Student: How does a nanobody grip a site that mixes a helix face bearing small alanines with exposed strand backbone and a charged arginine? The target is a bacterial HTH domain-containing protein.

Target sequence: MPPNKVQEEELEAMRKALRVPRTVPQLVKILGVTRRTVYNHLARLAAAGDNVIRVGITRPTKYQIQNLEKSGPPKNTK

Starting nanobody, numbered sequentially: EVQLVESGGGVVQPGGSLRLSCAASGSIFEYYLNAWYRQAPGKQRELVALIMDPGATWSADSVKGRFTISRVNAKDTVYLQMNSLRPEDTALYYCYMQENSYYGSRQYWGQGTLVTVSS

The predicted pose of the binder on its target:
């Protein structure tokens, strides 16, 4: 299903929150959404081209968006 | 260093199925995100589906309900099950992986496997 207006607003709020490392419970609280929704939004942000990274290798898992100058292959090249 | 090798592409009739595989070789530090992209002639490359730890998935609306991405870490392999194939699914399909480590993120691309859907 394509994201609706509410989902788009939630994605943007999550993008802003992920400027610093956050755990899933923190994102649940910040956004007022379920854990399942947080994970779906992480995948949607990655799909939109945001560089969603997992911070560290220990629990609790934290996520962050790091803006890399050139991540992945060039998109939208001729 | 990791190399990604796609397989499973081919020619199939509309309505048919194919399963693409993407095997990773080399030492993988930590699995995080795998994806499939496709590029049809004359079109821009588009993300088809992705999977990320802890198993969250996403797929493009154009393939939702027909394509399923999965990953078997014990085999270092990512799959794309493609059902109910249509001519518009014809494209070169690329495997992508993002590996995370405490030294940073590494990104890998395969060379692509061709899928042709025609009668």
């Amino acid at each position: 299903m394509p994201p609706n207006k509410v989902q788009e607003e939630e994605l943007e709020a999550m993008r802003k929150a992920l400027r610093v490392p956050r755990t899933v419970p923190q994102l649940v609280k910040i956004l007022g959404v379920t854990r399942r929704t947080v994970y779906n939004h992480l995948a949607r942000l990655a799909a939109a081209g945001d560089n969603v990274i997992r911070v560290g290798i220990t629990r609790p898992t934290k996520y962050q968006i790091q803006n890399l100058e050139k991540s992945g292959p060039p998109k939208n090249t001729k | 260093e990791v190399q990604l090798v796609e397989s499973g592409g081919g020619v199939v009739q509309p309505g048919g199925s194919l399963r693409l595989s993407c095997a990773a070789s080399g030492s993988i530090f930590e699995y995080y995100l795998n994806a499939w992209y496709r590029q049809a002639p004359g079109k821009q490359r588009e993300l088809v589906a992705l999977i990320m730890d802890p198993g969250a998935t996403w797929s493009a609306d154009s393939v939702k309900g027909r394509f399923t991405i999965s990953r078997v870490n014990a085999k270092d392999t990512v799959y794309l099950q493609m059902n109910s194939l249509r001519p518009e699914d014809t494209a070169l399909y690329y495997c992508y992986m993002q590996e995370n480590s405490y030294y940073g993120s590494r990104q890998y691309w395969g060379q692509g496997t061709l899928v042709t859907v025609s009668s």

Tutor: It has to accommodate nonpolar and polar groups side by side. Every structure and outcome we discuss is computed, and none is measured.

Student: The binder's Leu50, in CDR2, rests on target Ala43, Ala46 and Ala47. What does Leu50→Arg do?

Tutor: The mutant is predicted to bind more weakly, and no reliable pose emerges. The alanines probably offer nothing to compensate for burying a charge.

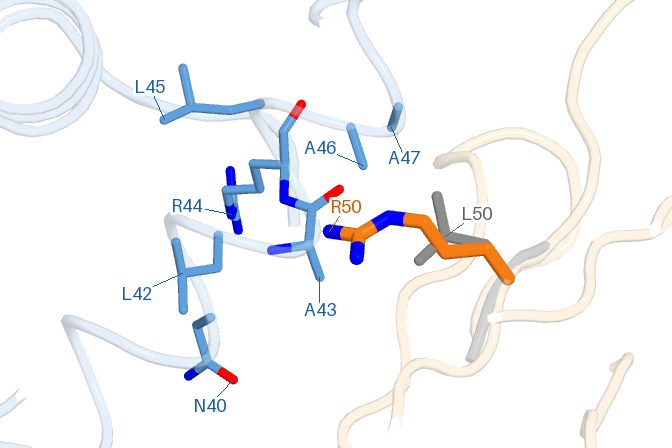
Leu50→Arg overlaid on the earlier pose near Ala43, Ala46 and Ala47, with the old side chain gray, the new orange and target residues blue. In every panel, a dashed line is a polar contact in that particular model; the text counts only contacts that most of the models share.

Student: In CDR1, Tyr32 lies against target Val52, Ile53 and Arg54, hydrogen-bonding to Val52's backbone. And Tyr32→Ile?

Tutor: The modelled interaction gets weaker, leaving the binder's placement uncertain. A short, branched side chain may not cover the strand as a ring does.

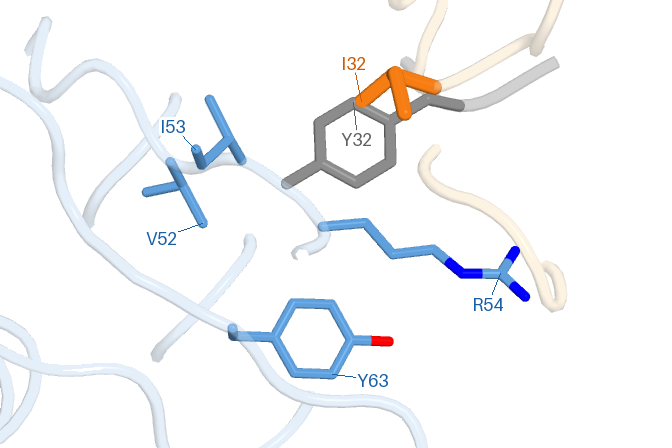
Tyr32→Ile overlaid on the earlier pose beside target Val52, Ile53 and Arg54.

Student: What about Tyr32→Phe, against those same residues?

Tutor: The calculation favors it, and it becomes the working design. Phe32 gives up the hydrogen bond, keeps the packing and adds target Tyr63, suggesting that the ring matters more than the hydroxyl.

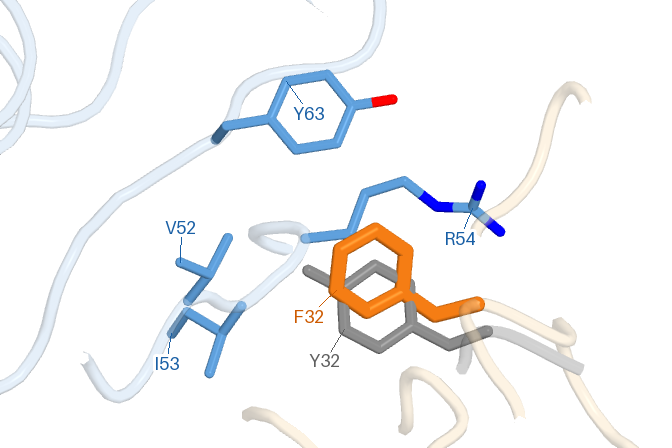
Tyr32→Phe with target Val52, Ile53, Arg54 and Tyr63.

Student: In CDR3, Asn100 touches target Arg54 and bonds to its backbone, while Gln107 now lacks a steady partner. What about Asn100→Thr with Gln107→Arg?

Tutor: This mutant is predicted to bind much more tightly, and both changes stay. Thr100 sits against target Arg54 and Gly56, and Arg107 hydrogen-bonds to target Asn51. Either could contribute.

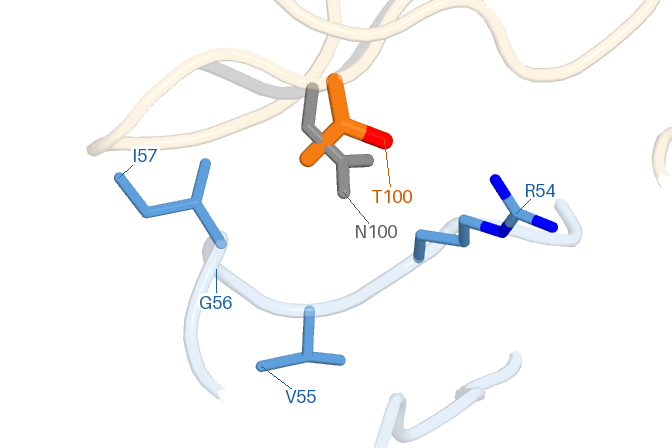
Asn100→Thr beside target Arg54 and Gly56.

Student: Phe32 covers the target strand and Tyr63, and Leu50 meets target Ala43 and Ala46. How does Phe32→Tyr with Leu50→Trp fare?

Tutor: The modelled interface deteriorates sharply, with no dependable pose. Tryptophan may crowd the helix, though the restored hydroxyl could share the blame.

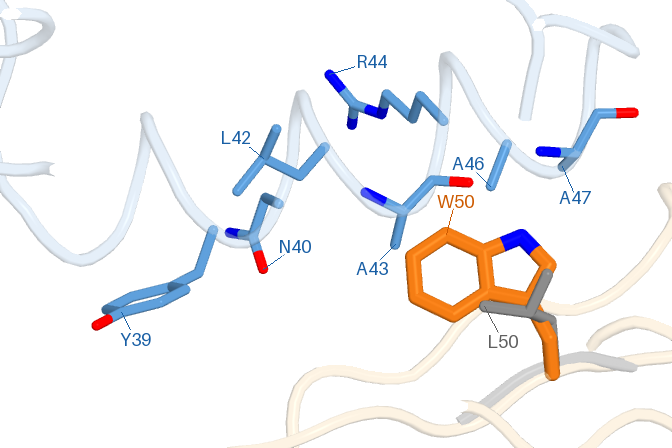
Leu50→Trp overlaid on the earlier pose near target Ala43 and Ala46.

Student: The binder's Phe29 touches target Ile57, and its Trp58 lies on target Arg44 and Ala47. What follows from Phe29→Gly with Trp58→Tyr?

Tutor: Predicted binding is weaker. Gly29 has no lasting contact, Tyr58 keeps only Ala47, and the binder shifts, its Asp53 losing contacts with target Arg54. Both smaller residues plausibly cover less surface.

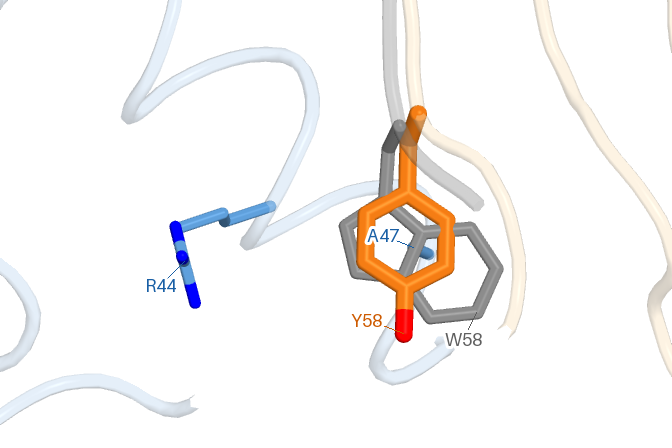
Trp58→Tyr with target Arg44 and Ala47.

Student: Thr100 sits against target Arg54 and Gly56. Suppose Thr100→Asn comes alone?

Tutor: The calculation strongly disfavors it. The binder moves, Asn100 bonds to target Val52's backbone, and binder Gln98 loses its own bond there. So threonine matters with Arg107 present, perhaps because its compact branch seats the loop.

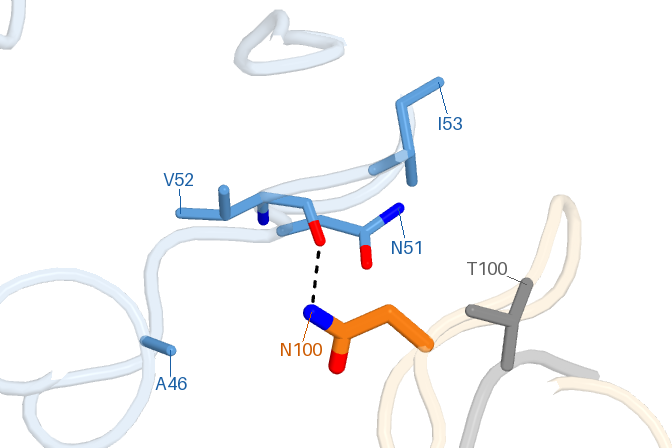
Thr100→Asn near target Asn51 and Val52, with the old binder overlaid on the new pose.

Student: In CDR1, Glu30 only grazes target Arg54 and Ile57, and Leu33 has no consistent contact. And Glu30→Leu with Leu33→Ile?

Tutor: The modelled interface improves, and both join the working design. Leu30 settles against Arg54 and Ile57, while Ile33 brushes target Ala46 and Val52. Added nonpolar packing may outweigh the contacts that binder Asp53 and Asp61 lose, but neither change is tested alone.

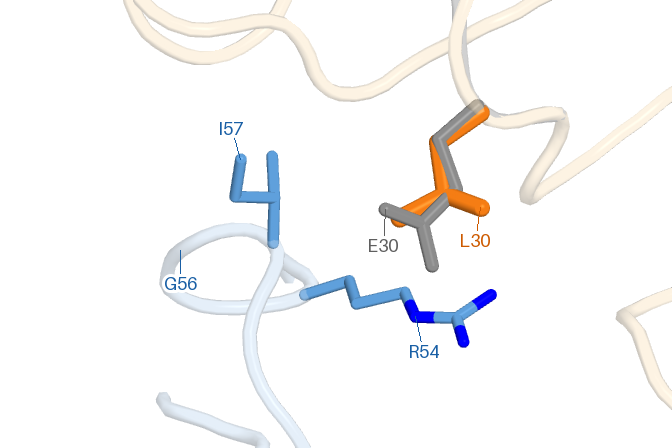
Glu30→Leu beside target Arg54 and Ile57.

Student: What does Leu50→Val do, where leucine meets target Ala43 and Ala46?

Tutor: The modelled interaction gets much weaker, and no trustworthy pose appears. Valine is probably too short to reach the alanines well.

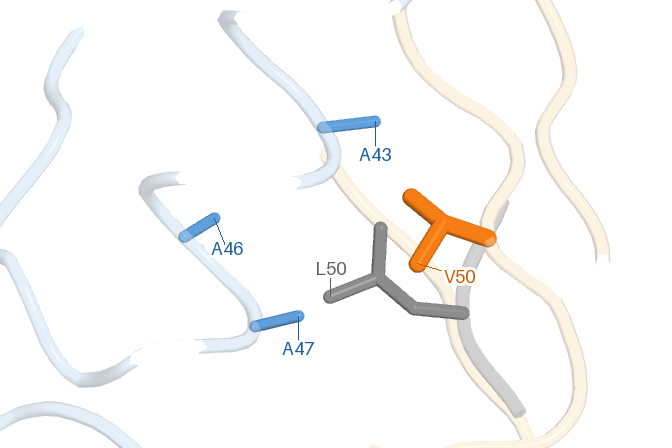
Leu50→Val with target Ala43, Ala46 and Ala47.

Student: The binder's Tyr96 makes no steady target contact. What about Tyr96→Met?

Tutor: It is predicted to bind far more weakly. Met96 finds no partner either, but the pose moves. Binder Ser105 gains a bond to target Asn51, while Leu30 leaves target Arg54 and Ile57. Tyrosine may support the binder's loops from within.

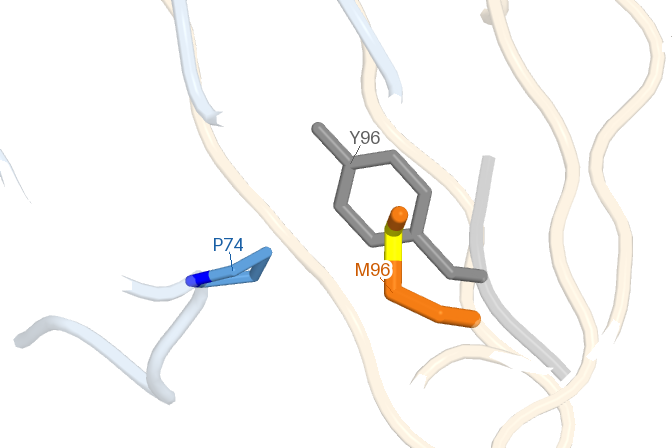
Tyr96→Met with target Pro74.

Student: In CDR2, Ala56 rests on target Tyr39. How does Ala56→Leu fare?

Tutor: The modelled interface deteriorates greatly. Leu56 still meets Tyr39, but binder Leu30, Leu50 and Thr100 each lose a contact. The extra bulk may prevent close seating elsewhere.

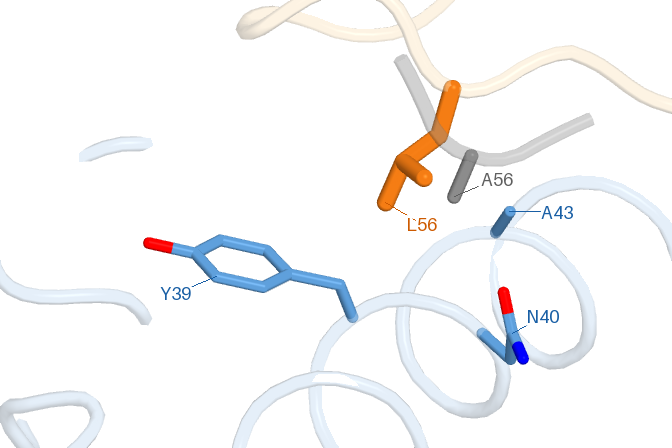
Ala56→Leu beside target Tyr39.

Student: Leu50 contacts target Ala43 and Ala46, and binder Thr57 skims Ala43. And Leu50→Ile with Thr57→Glu?

Tutor: That pair is heavily disfavored by the calculation. Ile50 meets target Ala46 and Ala47 instead, while Glu57 still skims Ala43. Altered branching or the new charge could be responsible.

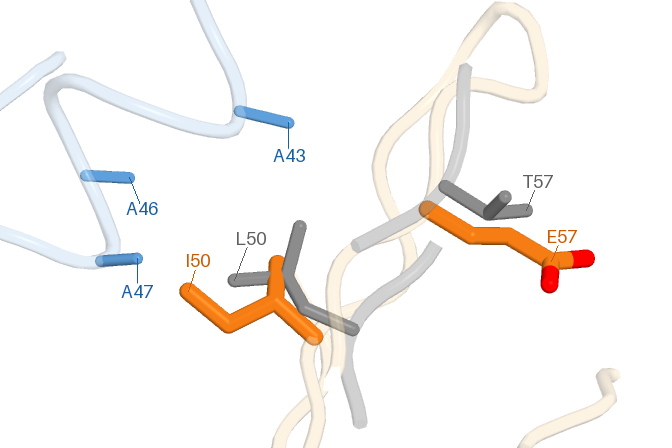
Leu50→Ile and Thr57→Glu with target Ala43, Ala46 and Ala47.

Student: Leu30 lies on target Arg54 and Ile57, and CDR3's Ser105 brushes target Ile53. What about Leu30→Ile with Ser105→Gly?

Tutor: Much weaker binding is predicted. Ile30 keeps only Ile57, and Gly105 has no stable contact. Binder Ser101 gains strand contacts, but Thr100 loses target Gly56. Poorer packing or a looser CDR3 might explain it.

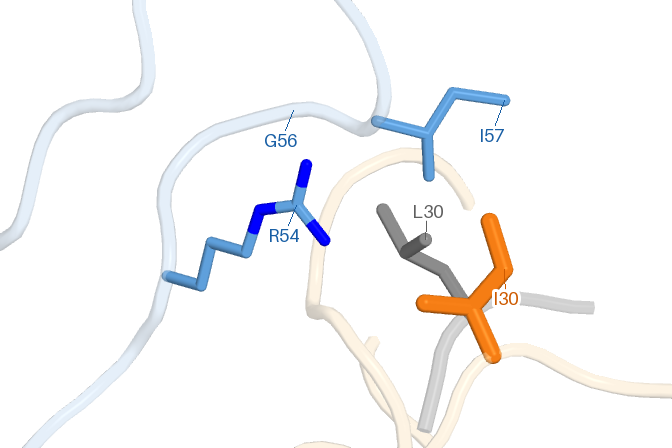
Leu30→Ile near target Arg54, Gly56 and Ile57.

Student: What happens with Leu50→Asn, where leucine covers target Ala43 and Ala46?

Tutor: The modelled interaction weakens greatly. Asn50 hydrogen-bonds to Ala43's backbone, which apparently cannot repay the lost nonpolar packing and the cost of stripping water from an amide.

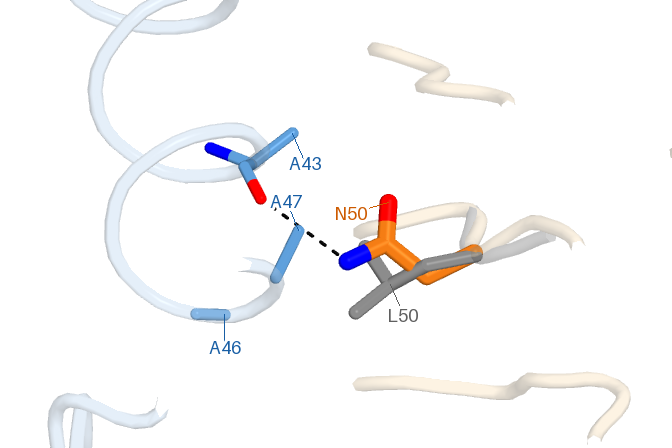
Leu50→Asn beside target Ala43 and Ala46.

Student: In CDR3, Tyr102 touches target Ile57. And Tyr102→Ile?

Tutor: Predicted binding is essentially unchanged, so the working design keeps tyrosine. Ile102 also touches Ile57, suggesting that either side chain supplies enough nonpolar surface.

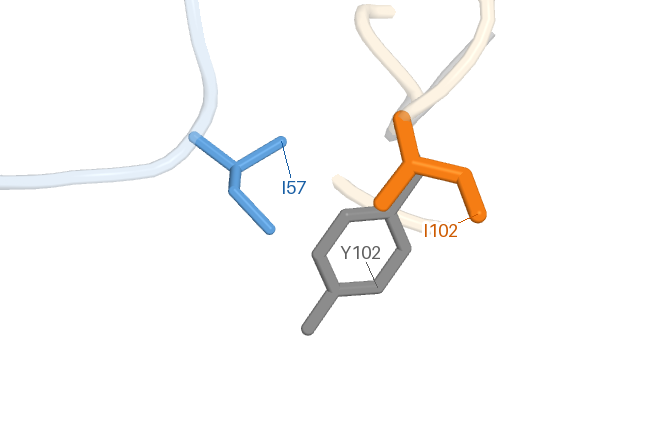
Tyr102→Ile with target Ile57.

Student: Phe32 contacts target Val52, Ile53, Arg54 and Tyr63, while Trp58 covers target Arg44 and Ala47. How about Phe32→Tyr with Trp58→Asn?

Tutor: The calculation strongly disfavors this mutant. Tyr32 bonds to Arg54's backbone but loses Val52 and Tyr63, and Asn58 retains only Ala47. Lost packing at either position could account for it.

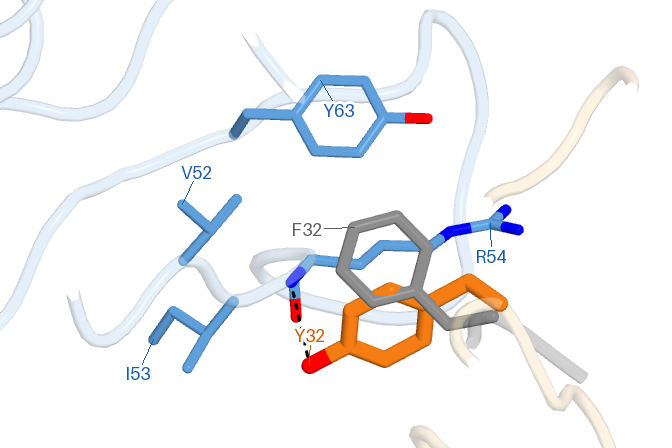
Phe32→Tyr with target Val52, Ile53, Arg54 and Tyr63.

Student: Phe29 rests on target Ile57, and Ile33 grazes target Ala46 and Val52. What does Phe29→Ser with Ile33→Leu do?

Tutor: The modelled interface deteriorates. Ser29 holds no steady contact, and Leu33 only brushes Ala46. The binder shifts, gaining some contacts but losing Leu30's packing. Removing the ring may loosen CDR1, though the two effects cannot be separated.

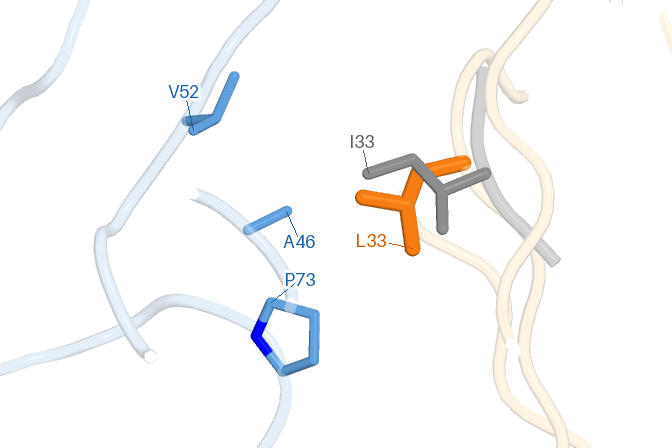
Ile33→Leu near target Ala46 and Val52.

Student: Which design comes out best overall?

Tutor: The working design carrying Glu30→Leu, Tyr32→Phe, Leu33→Ile, Asn100→Thr and Gln107→Arg. It is predicted to bind much more tightly than the start, with a confidently modelled interface.

Its sequence: EVQLVESGGGVVQPGGSLRLSCAASGSIFLYFINAWYRQAPGKQRELVALIMDPGATWSADSVKGRFTISRVNAKDTVYLQMNSLRPEDTALYYCYMQETSYYGSRRYWGQGTLVTVSS

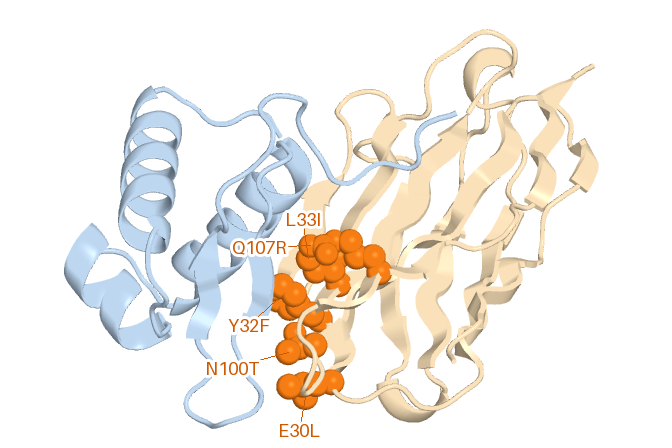
The final complex, with the target pale blue, the binder pale orange and side chains that differ from the start as orange spheres.

Student: So what does this target want from a binder?

Tutor: The predictions favor closely fitted nonpolar side chains. On the target helix, that means binder Leu50 against the alanines, a small Ala56 against target Tyr39, and probably a broad Trp58. Along the target strand and adjoining loop, they favor binder Phe32 and Thr100, with Phe29 and Leu30 supported only by paired changes. Binder position 102 accepts tyrosine or isoleucine.

Polar contacts complete the modelled interface: binder Asp53 forms a salt bridge with target Arg54, Gln98 bonds to target Val52's backbone, and Arg107 bonds to target Asn51.

The calculations argue against charged, polar or shorter residues at binder position 50, extra bulk at 56, and trading packing for a lone hydrogen bond. They also favor keeping binder Tyr96, even though it has no steady contact with the target.